Engineer: The target is an IPExxxVDY family protein from Cytophagales.

Target sequence: MIVTERKDLNRKTLNYNVIGIVSTFKEYKVAWHLNQLFDIDLIKKKDEEVRLVNSSVIKISFLEFKIGKRHIKLISNKLKKSSKSNLISSLSNFDFFIIFSKNFFEFEDYDIIDRLKTNNTFQFANFVDINKLKDKYLLSL

Starting nanobody, numbered sequentially along the chain: EVQLVESGGGLVQAGGSLRLSCVASGITIGGRNLAWYRQPPGNERDWVATISKDRPFYADSVKGRFTVSRDNAKNTLYLQMNSLEPEDTATYYCWDMRSDIWGQGTLVTVSS

Predicted complex (target, then binder):
């Protein structure tokens, strides 16, 4: 079991975007839809254990796909068996986040959102400005 | 235990060719996202090529000169490197995305 410490001790990583997703689908179904919509292959990884700033440890459930510097993660905002119900408490309305390198998609930002909403697959999706988040260190590639 | 072992590196003249191999154990490579990276002397590790669902992807610097492939029967990932340039000098590593396991690397030196 590897416990990851995520601190901004080095240079900031500002070359990625975050989209929040509202959906009642389970994680595997969200991933399946994303794989179909964007022709990618998100693969479930072992849960990542992360030490919070207050020293407590949580488990983050995620899937990942990477081609060189093109990198995307799907992360659940719901925590299992934890006193903390959401990974990002200030964004509790979102069920999932996708985090992706800025050049990951060959689409304009509005086209990405439109594609996510196709056929009412997800109830809501929008970009999230992580620079304003106190806990942005939890949303990283 | 997942292990990746690279081989096939060596010294080659500019314009020459080499074929690198990455033998996997503890996993079956079919269908996996597998990649080659390289680390030039004194530099960061750079992406070279990926194979995912039998679709190859290449860095711009190697497109048309390098070919990534796999042989499921031998559980081996390959990198065919043609028209080698001195800038291709590096230690080459294979990587399995699912396990996040790297090989030990194999050194390629391209002389002018």
């Amino acid at each position: 079991m590897i416990v990851t410490e995520r601190k901004d001790l080095n240079r900031k990583t500002l070359n990625y975007n975050v989209i929040g997703i509202v959906s009642t689908f389970k994680e595997y179904k969200v991933a399946w839809h994303l794989n179909q919509l964007f022709d990618i292959d998100l693969i479930k990884k072992k849960d990542e254990e992360v030490r919070l700033v207050n020293s407590s440890v949580i488990k983050i459930s995620f899937l990942e796909f990477k081609i060189g510097k093109r990198h995307i993660k799907l992360i659940s905002n719901k925590l299992k068996k934890s006193s903390k119900s959401n990974l990002i408490s200030s964004l509790s309305n979102f069920d999932f986040f996708i985090i992706f390198s800025k050049n990951f998609f060959e689409f304009e930002d509005y086209d990405i959102i439109d594609r996510l909403k196709t056929n009412n697959t997800f109830q809501f999706a929008n970009f999230v400005d992580i620079n304003k988040l106190k806990d942005k260190y939890l949303l990283s590639l | 235990e997942v292990q990746l072992v690279e081989s096939g590196g060596g010294l080659v003249q500019a314009g020459g060719s080499l074929r690198l191999s990455c033998v996997a154990s503890g996993i079956t490579i079919g269908g996996r996202n597998l990649a080659w990276y390289r680390q030039p002397p004194g530099n960061e590790r750079d992406w070279v090529a990926t194979i995912s669902k039998d679709r190859p992807f290449y860095a711009d610097s190697v497109k048309g000169r390098f070919t990534v492939s796999r042989d499921n029967a031998k559980n081996t990932l390959y990198l065919q490197m043609n028209s080698l340039e001195p800038e291709d000098t590096a230690t080459y590593y294979c990587w399995d995305m699912r396990s996040d396991i790297w090989g030990q690397g194999t050194l390629v030196t391209v002389s002018s």

Every structure here, and every gain, loss or tie in binding, is computed rather than measured.

Is the binder mutation K53L expected to raise or lower affinity?

Analyst: It is expected to lower it. The binder's K53, in CDR2, rests against the target's D41 and forms a salt bridge with it. The mutant has no reliable bound structure, plausibly because leucine offers this polar patch neither charge nor hydrogen bonds. The starting design remains the running best.

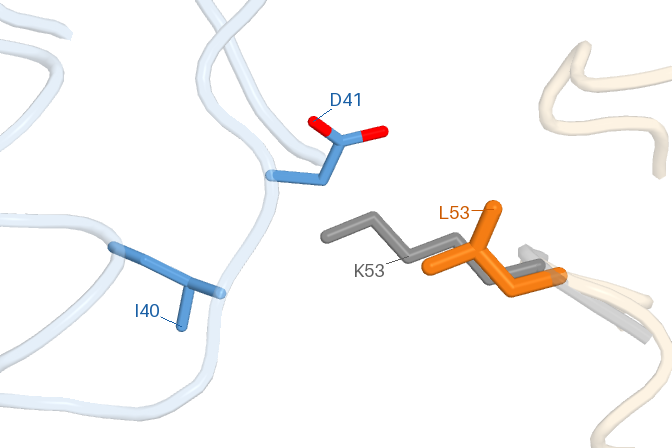
K53L overlaid on the earlier pose, with the old side chain gray, the new one orange and target residues I40 and D41 blue. The close-ups each come from a single predicted structure, whose polar contacts are dashed; the text follows the consensus of the predictions, so the two can differ.

Engineer: Does N33D+R98T make this a weaker binder?

Analyst: Yes, far weaker by prediction. The binder's N33, in CDR1, hydrogen-bonds to the backbone of target K66, while its R98, in CDR3, lies against target I43. The mutant cannot be placed with confidence, and neither mutation can be singled out. Both are dropped.

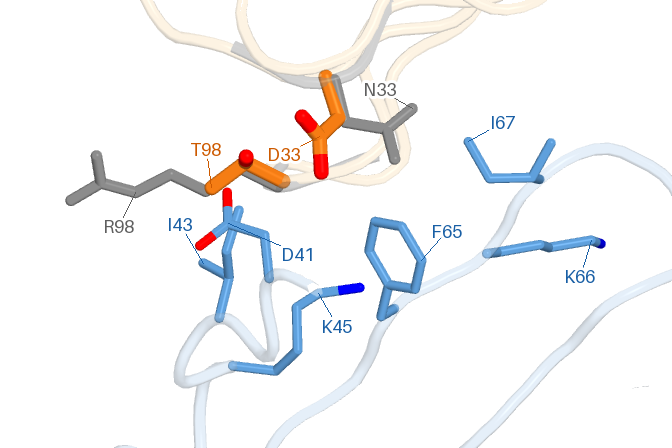
N33D+R98T overlaid on the earlier pose, with target residues including I43, F65 and K66.

Engineer: Is N33R+S52L worth synthesizing for tighter binding?

Analyst: No, it is predicted to bind much worse. It replaces that same hydrogen-bonding asparagine along with the binder's S52, a CDR2 residue that only grazes target F65 and I67. Two larger side chains may crowd the interface, though there is no dependable pose to show it. Neither is kept.

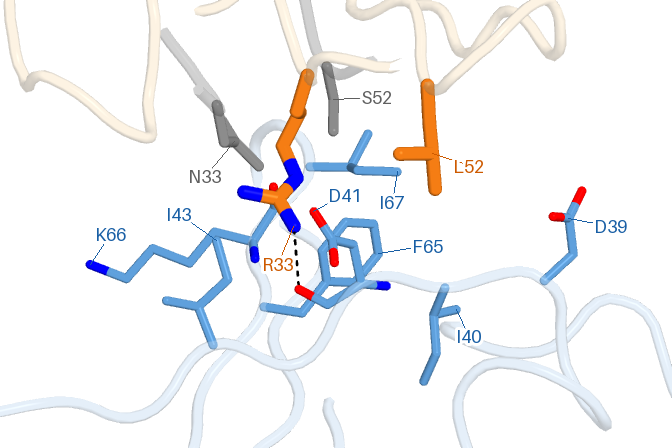
N33R+S52L, with target residues including F65, K66 and I67.

Engineer: Would M97Q hurt the binder's grip?

Analyst: No, it is predicted to improve it. In CDR3, methionine sits against target I43, F65 and K66. Glutamine keeps the F65 contact and the hydrogen bond from its own backbone to target K45, and adds hydrogen bonds to the target backbone at E64 and K66. Satisfying those polar groups seems to outweigh the lost packing. This mutant becomes the running best.

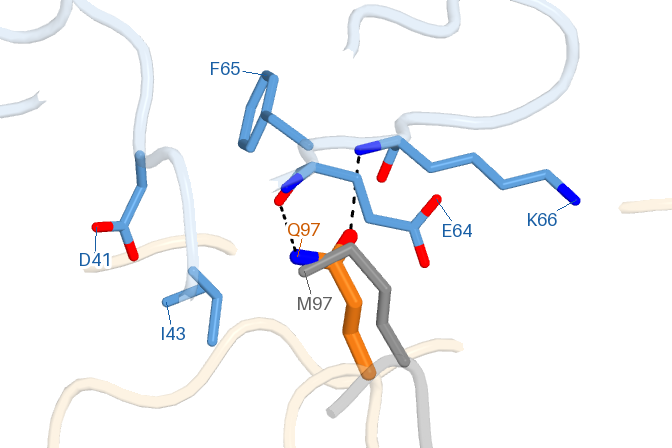
M97Q, with target residues including I43, E64, F65 and K66.

Engineer: On that background, should S52I enhance or reduce affinity?

Analyst: A large reduction is predicted. The binder's serine only brushes target F65, yet with isoleucine no trustworthy pose emerges. A bulky, branched hydrophobe probably fits poorly here, so serine stays.

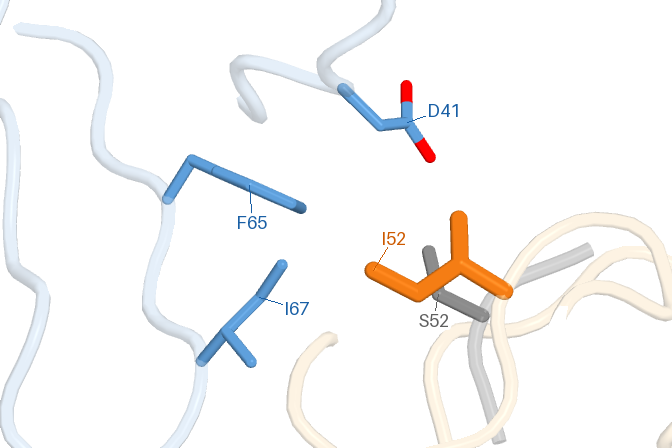
S52I, with target residues D41, F65 and I67.

Engineer: Can you tell me whether F57S weakens binding?

Analyst: Yes, predicted binding falls sharply. The binder's F57, in CDR2, leans on target I67, and the serine mutant has no convincing pose. Serine is presumably too small and polar to cover that hydrophobic side chain. Phenylalanine is retained.

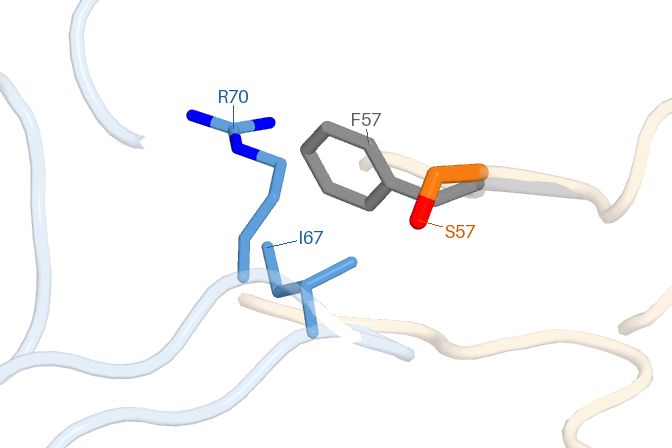
F57S overlaid on the earlier pose, with target residues I67 and R70.

Engineer: If I want tighter binding, is S99D worth making?

Analyst: Likely yes, as computed binding improves. The binder's S99, in CDR3, has no lasting target contact, and aspartate only just reaches target K45. Elsewhere, binder N33 trades its hydrogen bond to target K66 for contact with target I43, and binder Q97 settles against K66. Attraction to the positive K45 may help, but so faint a contact is an incomplete explanation. S99D joins M97Q in the running best.

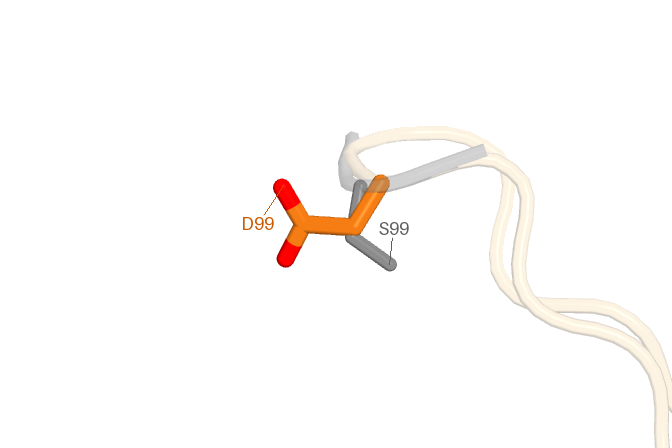
S99D, with no target residue near enough to be drawn.

Engineer: Would K53R loosen the binder's hold?

Analyst: No, binding is expected to hold steady. Lysine here touches target D41 and hydrogen-bonds to the backbone of target I40. Arginine keeps only the D41 contact, while binder R55 and Q97 gain hydrogen bonds to the target backbone at D39 and E64, respectively. These shifts may cancel out. The running best keeps lysine.

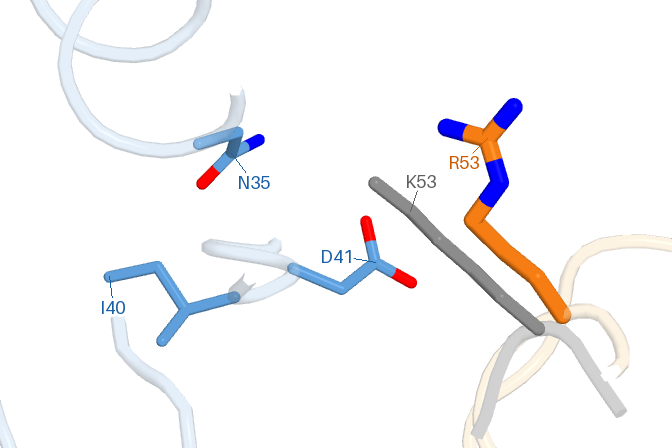
K53R, with target residues N35, I40 and D41.

Engineer: Is N33A expected to be affinity-enhancing or affinity-reducing?

Analyst: It is expected to be enhancing. The binder's asparagine lies against target I43 and F65. Alanine keeps the F65 contact, and binder Q97 now reaches I43. A smaller side chain may let CDR3 seat more closely on this hydrophobic patch. N33A is carried forward.

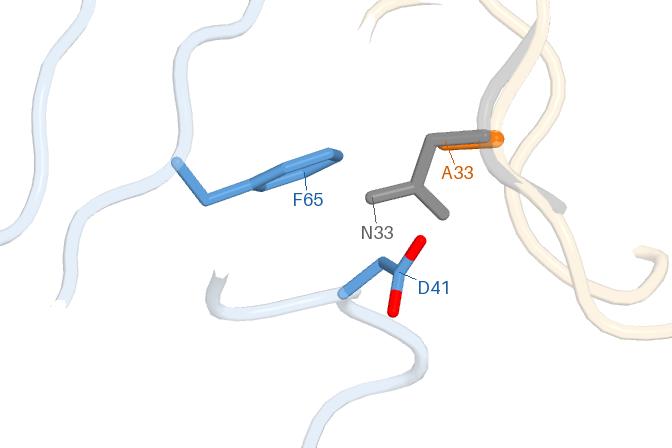
N33A, with the old binder overlaid on the new pose beside target residues D41 and F65.

Engineer: Does K53R+F57Y give a weaker binder?

Analyst: Not weaker, just about equivalent in the predictions. Binder K53 now hydrogen-bonds to target Q36 and rests against Q36 and D39. Arginine keeps that bond, adds one to the backbone of target I40 and moves its packing to target D41. Tyrosine covers target I67 as phenylalanine does, suggesting either ring can serve. The running best is unchanged.

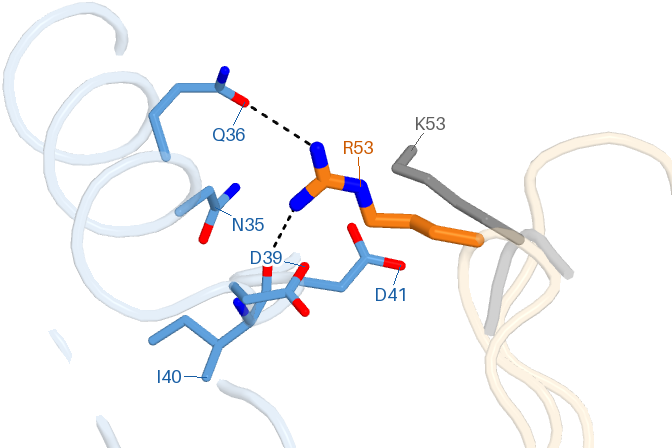
K53R, with the old binder overlaid on the new pose beside target residues including Q36, I40 and D41.

Engineer: Does R98I merit synthesis if my goal is higher affinity?

Analyst: No, modelled binding is worse. The binder's R98 both touches target I43 and forms a salt bridge with target D41. Isoleucine preserves only the I43 contact, and binder Q97 comes away from target F65. Hydrophobic contact alone apparently cannot replace the charge pair, so arginine stays.

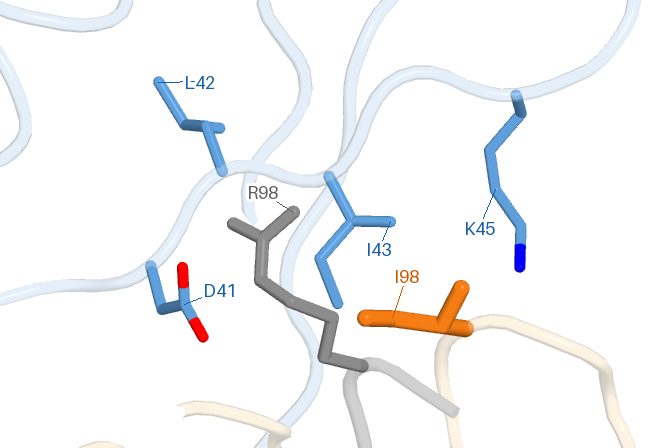
R98I, with target residues D41, L42, I43 and K45.

Engineer: Would S52D+R55A hurt the grip on the target?

Analyst: Yes, it is predicted to weaken it. In the running best, binder S52 hydrogen-bonds to the backbone of target D39, while binder R55, also in CDR2, lies against D39 and pairs with target E106. The mutant binds in a different pose, where aspartate forms a salt bridge with target K45 and alanine has no stable contact. Making CDR2 more negative probably suits this acidic patch poorly, though the two effects are not separated. Both mutations are discarded.

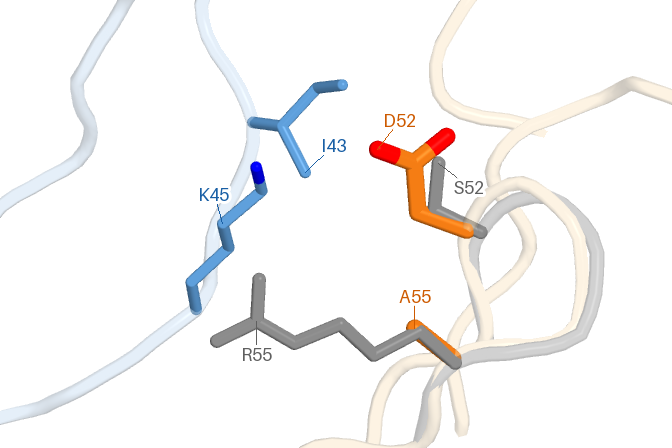
S52D+R55A, with the old binder overlaid on the new pose beside target residues I43 and K45.

Engineer: Which way is K53Y+Q97W expected to move affinity?

Analyst: Neither way, by prediction. Tyrosine preserves lysine's hydrogen bond to target Q36 and its contact with target D39. Tryptophan covers target I43, F65 and K66 like glutamine, spreads onto D41, K45 and E64, and hydrogen-bonds to the target backbone at D41 instead of K66. The backbone of binder A33 also bonds to target D41, and binder R55 meets target F107. The contacts do not explain why this broader footprint brings no gain. The running best stands.

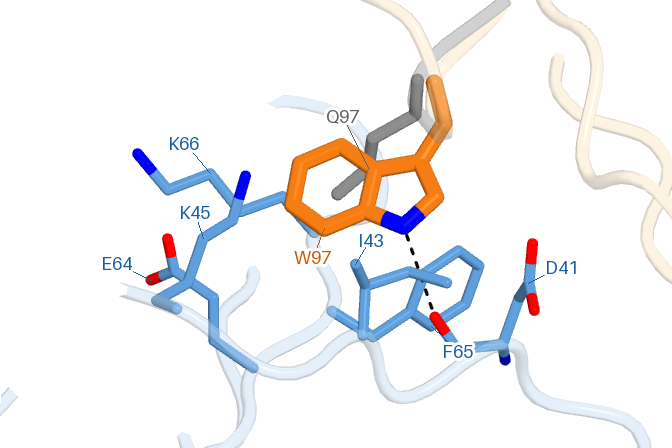
Q97W, with target residues D41, I43, K45, E64, F65 and K66.

Engineer: Can you tell me if R55N makes the binder weaker?

Analyst: Yes, it is computed to be weaker. Asparagine hydrogen-bonds to target D39, but gives up arginine's packing there and its salt bridge to target E106. A long, positive side chain seems better matched to these acidic loops, so the binder keeps R55.

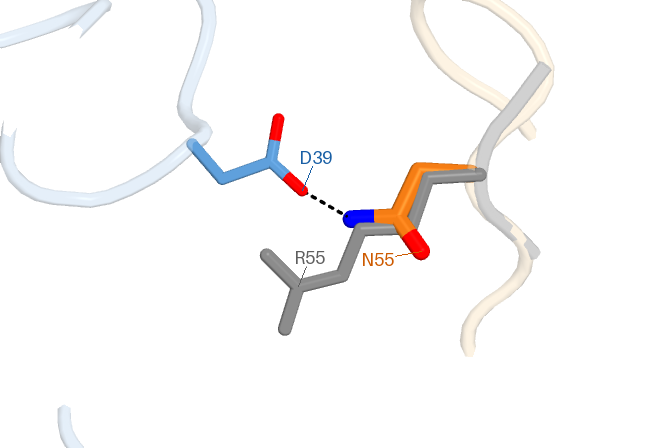
R55N, with the old binder overlaid on the new pose beside target residue D39.

Engineer: Is G30S+K53R worth synthesizing for a tighter hold?

Analyst: Likely so, since predicted binding improves. Binder position 30, in CDR1, makes no persistent target contact as glycine or serine. Arginine keeps lysine's hydrogen bond to target Q36 and contact with target D39, rests on target N35, and bonds to the target backbone at N35 and I40. Those bonds may help, but K53R alone is neutral on an earlier background, so the credit belongs to the pair. Both enter the running best.

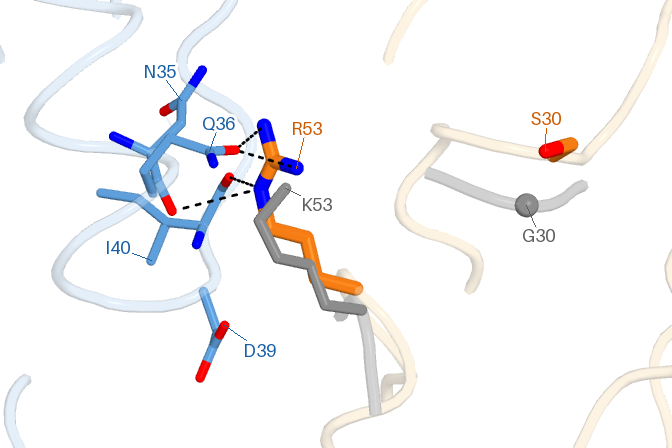
G30S+K53R, with target residues N35, Q36, D39 and I40.

Engineer: Would T50D+F57W hurt the binder's grip?

Analyst: Yes, weaker binding is expected. The binder's T50, in CDR2, only skims target I67, whereas aspartate sits against it and forms a salt bridge with target R70. Tryptophan keeps phenylalanine's contact with target E106 but leaves I67 for R70. Binder W95 gains contact with I67, yet binder R55 loses its packing on target D39, and binder Q97 loses both target I43 and its bond to the K66 backbone. These losses may outweigh the new salt bridge. Neither mutation is kept.

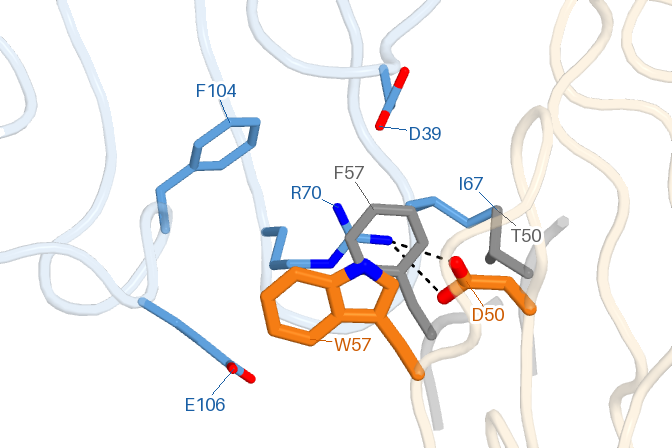
T50D+F57W, with target residues including D39, I67, R70 and E106.

Engineer: Which design is best overall?

Analyst: The one carrying G30S+N33A+K53R+M97Q+S99D. It is predicted to bind far better than the start, with a confidently modelled interface.

Its sequence is: EVQLVESGGGLVQAGGSLRLSCVASGITISGRALAWYRQPPGNERDWVATISRDRPFYADSVKGRFTVSRDNAKNTLYLQMNSLEPEDTATYYCWDQRDDIWGQGTLVTVSS

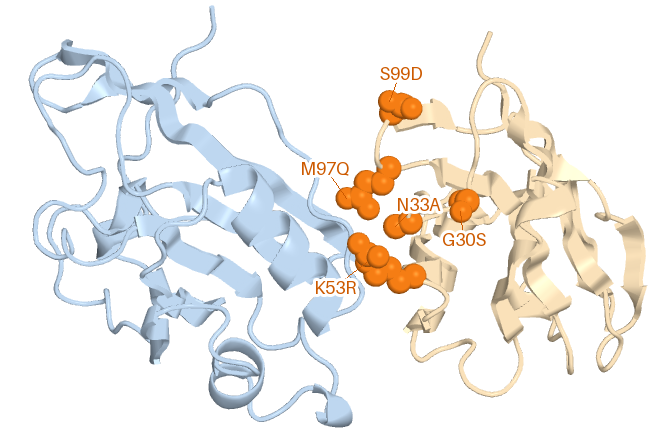
The whole final complex, with the target pale blue, the binder pale orange and side chains that differ from the start as orange spheres.

Engineer: What does this target want from a binder?

Analyst: The predictions favor hydrogen-bond donors and positive charge in CDR2. Binder R53 bonds to target N35, Q36 and I40, while binder R55 forms salt bridges with target D39, E108 and D109. Beside them, the small S52 bonds to the target backbone at D39.

They also favor covering the target's hydrophobic residues: the binder's aromatic F57 and framework W47 over target I67, and a small A33 against target F65. In CDR3, position 97 does well with a side chain that both packs and hydrogen-bonds to the target backbone, as glutamine does, while R98 combines contact with target I43 and a salt bridge to target D41.

On the binder, the predictions argue against leucine at 53, bulky hydrophobes at 52, losing the ring at 57, and removing the positive charge at 55 or 98. Charged residues at 33 are suspect too, although they appear only in double mutants. Extra contacts or a new salt bridge do not by themselves ensure better predicted binding.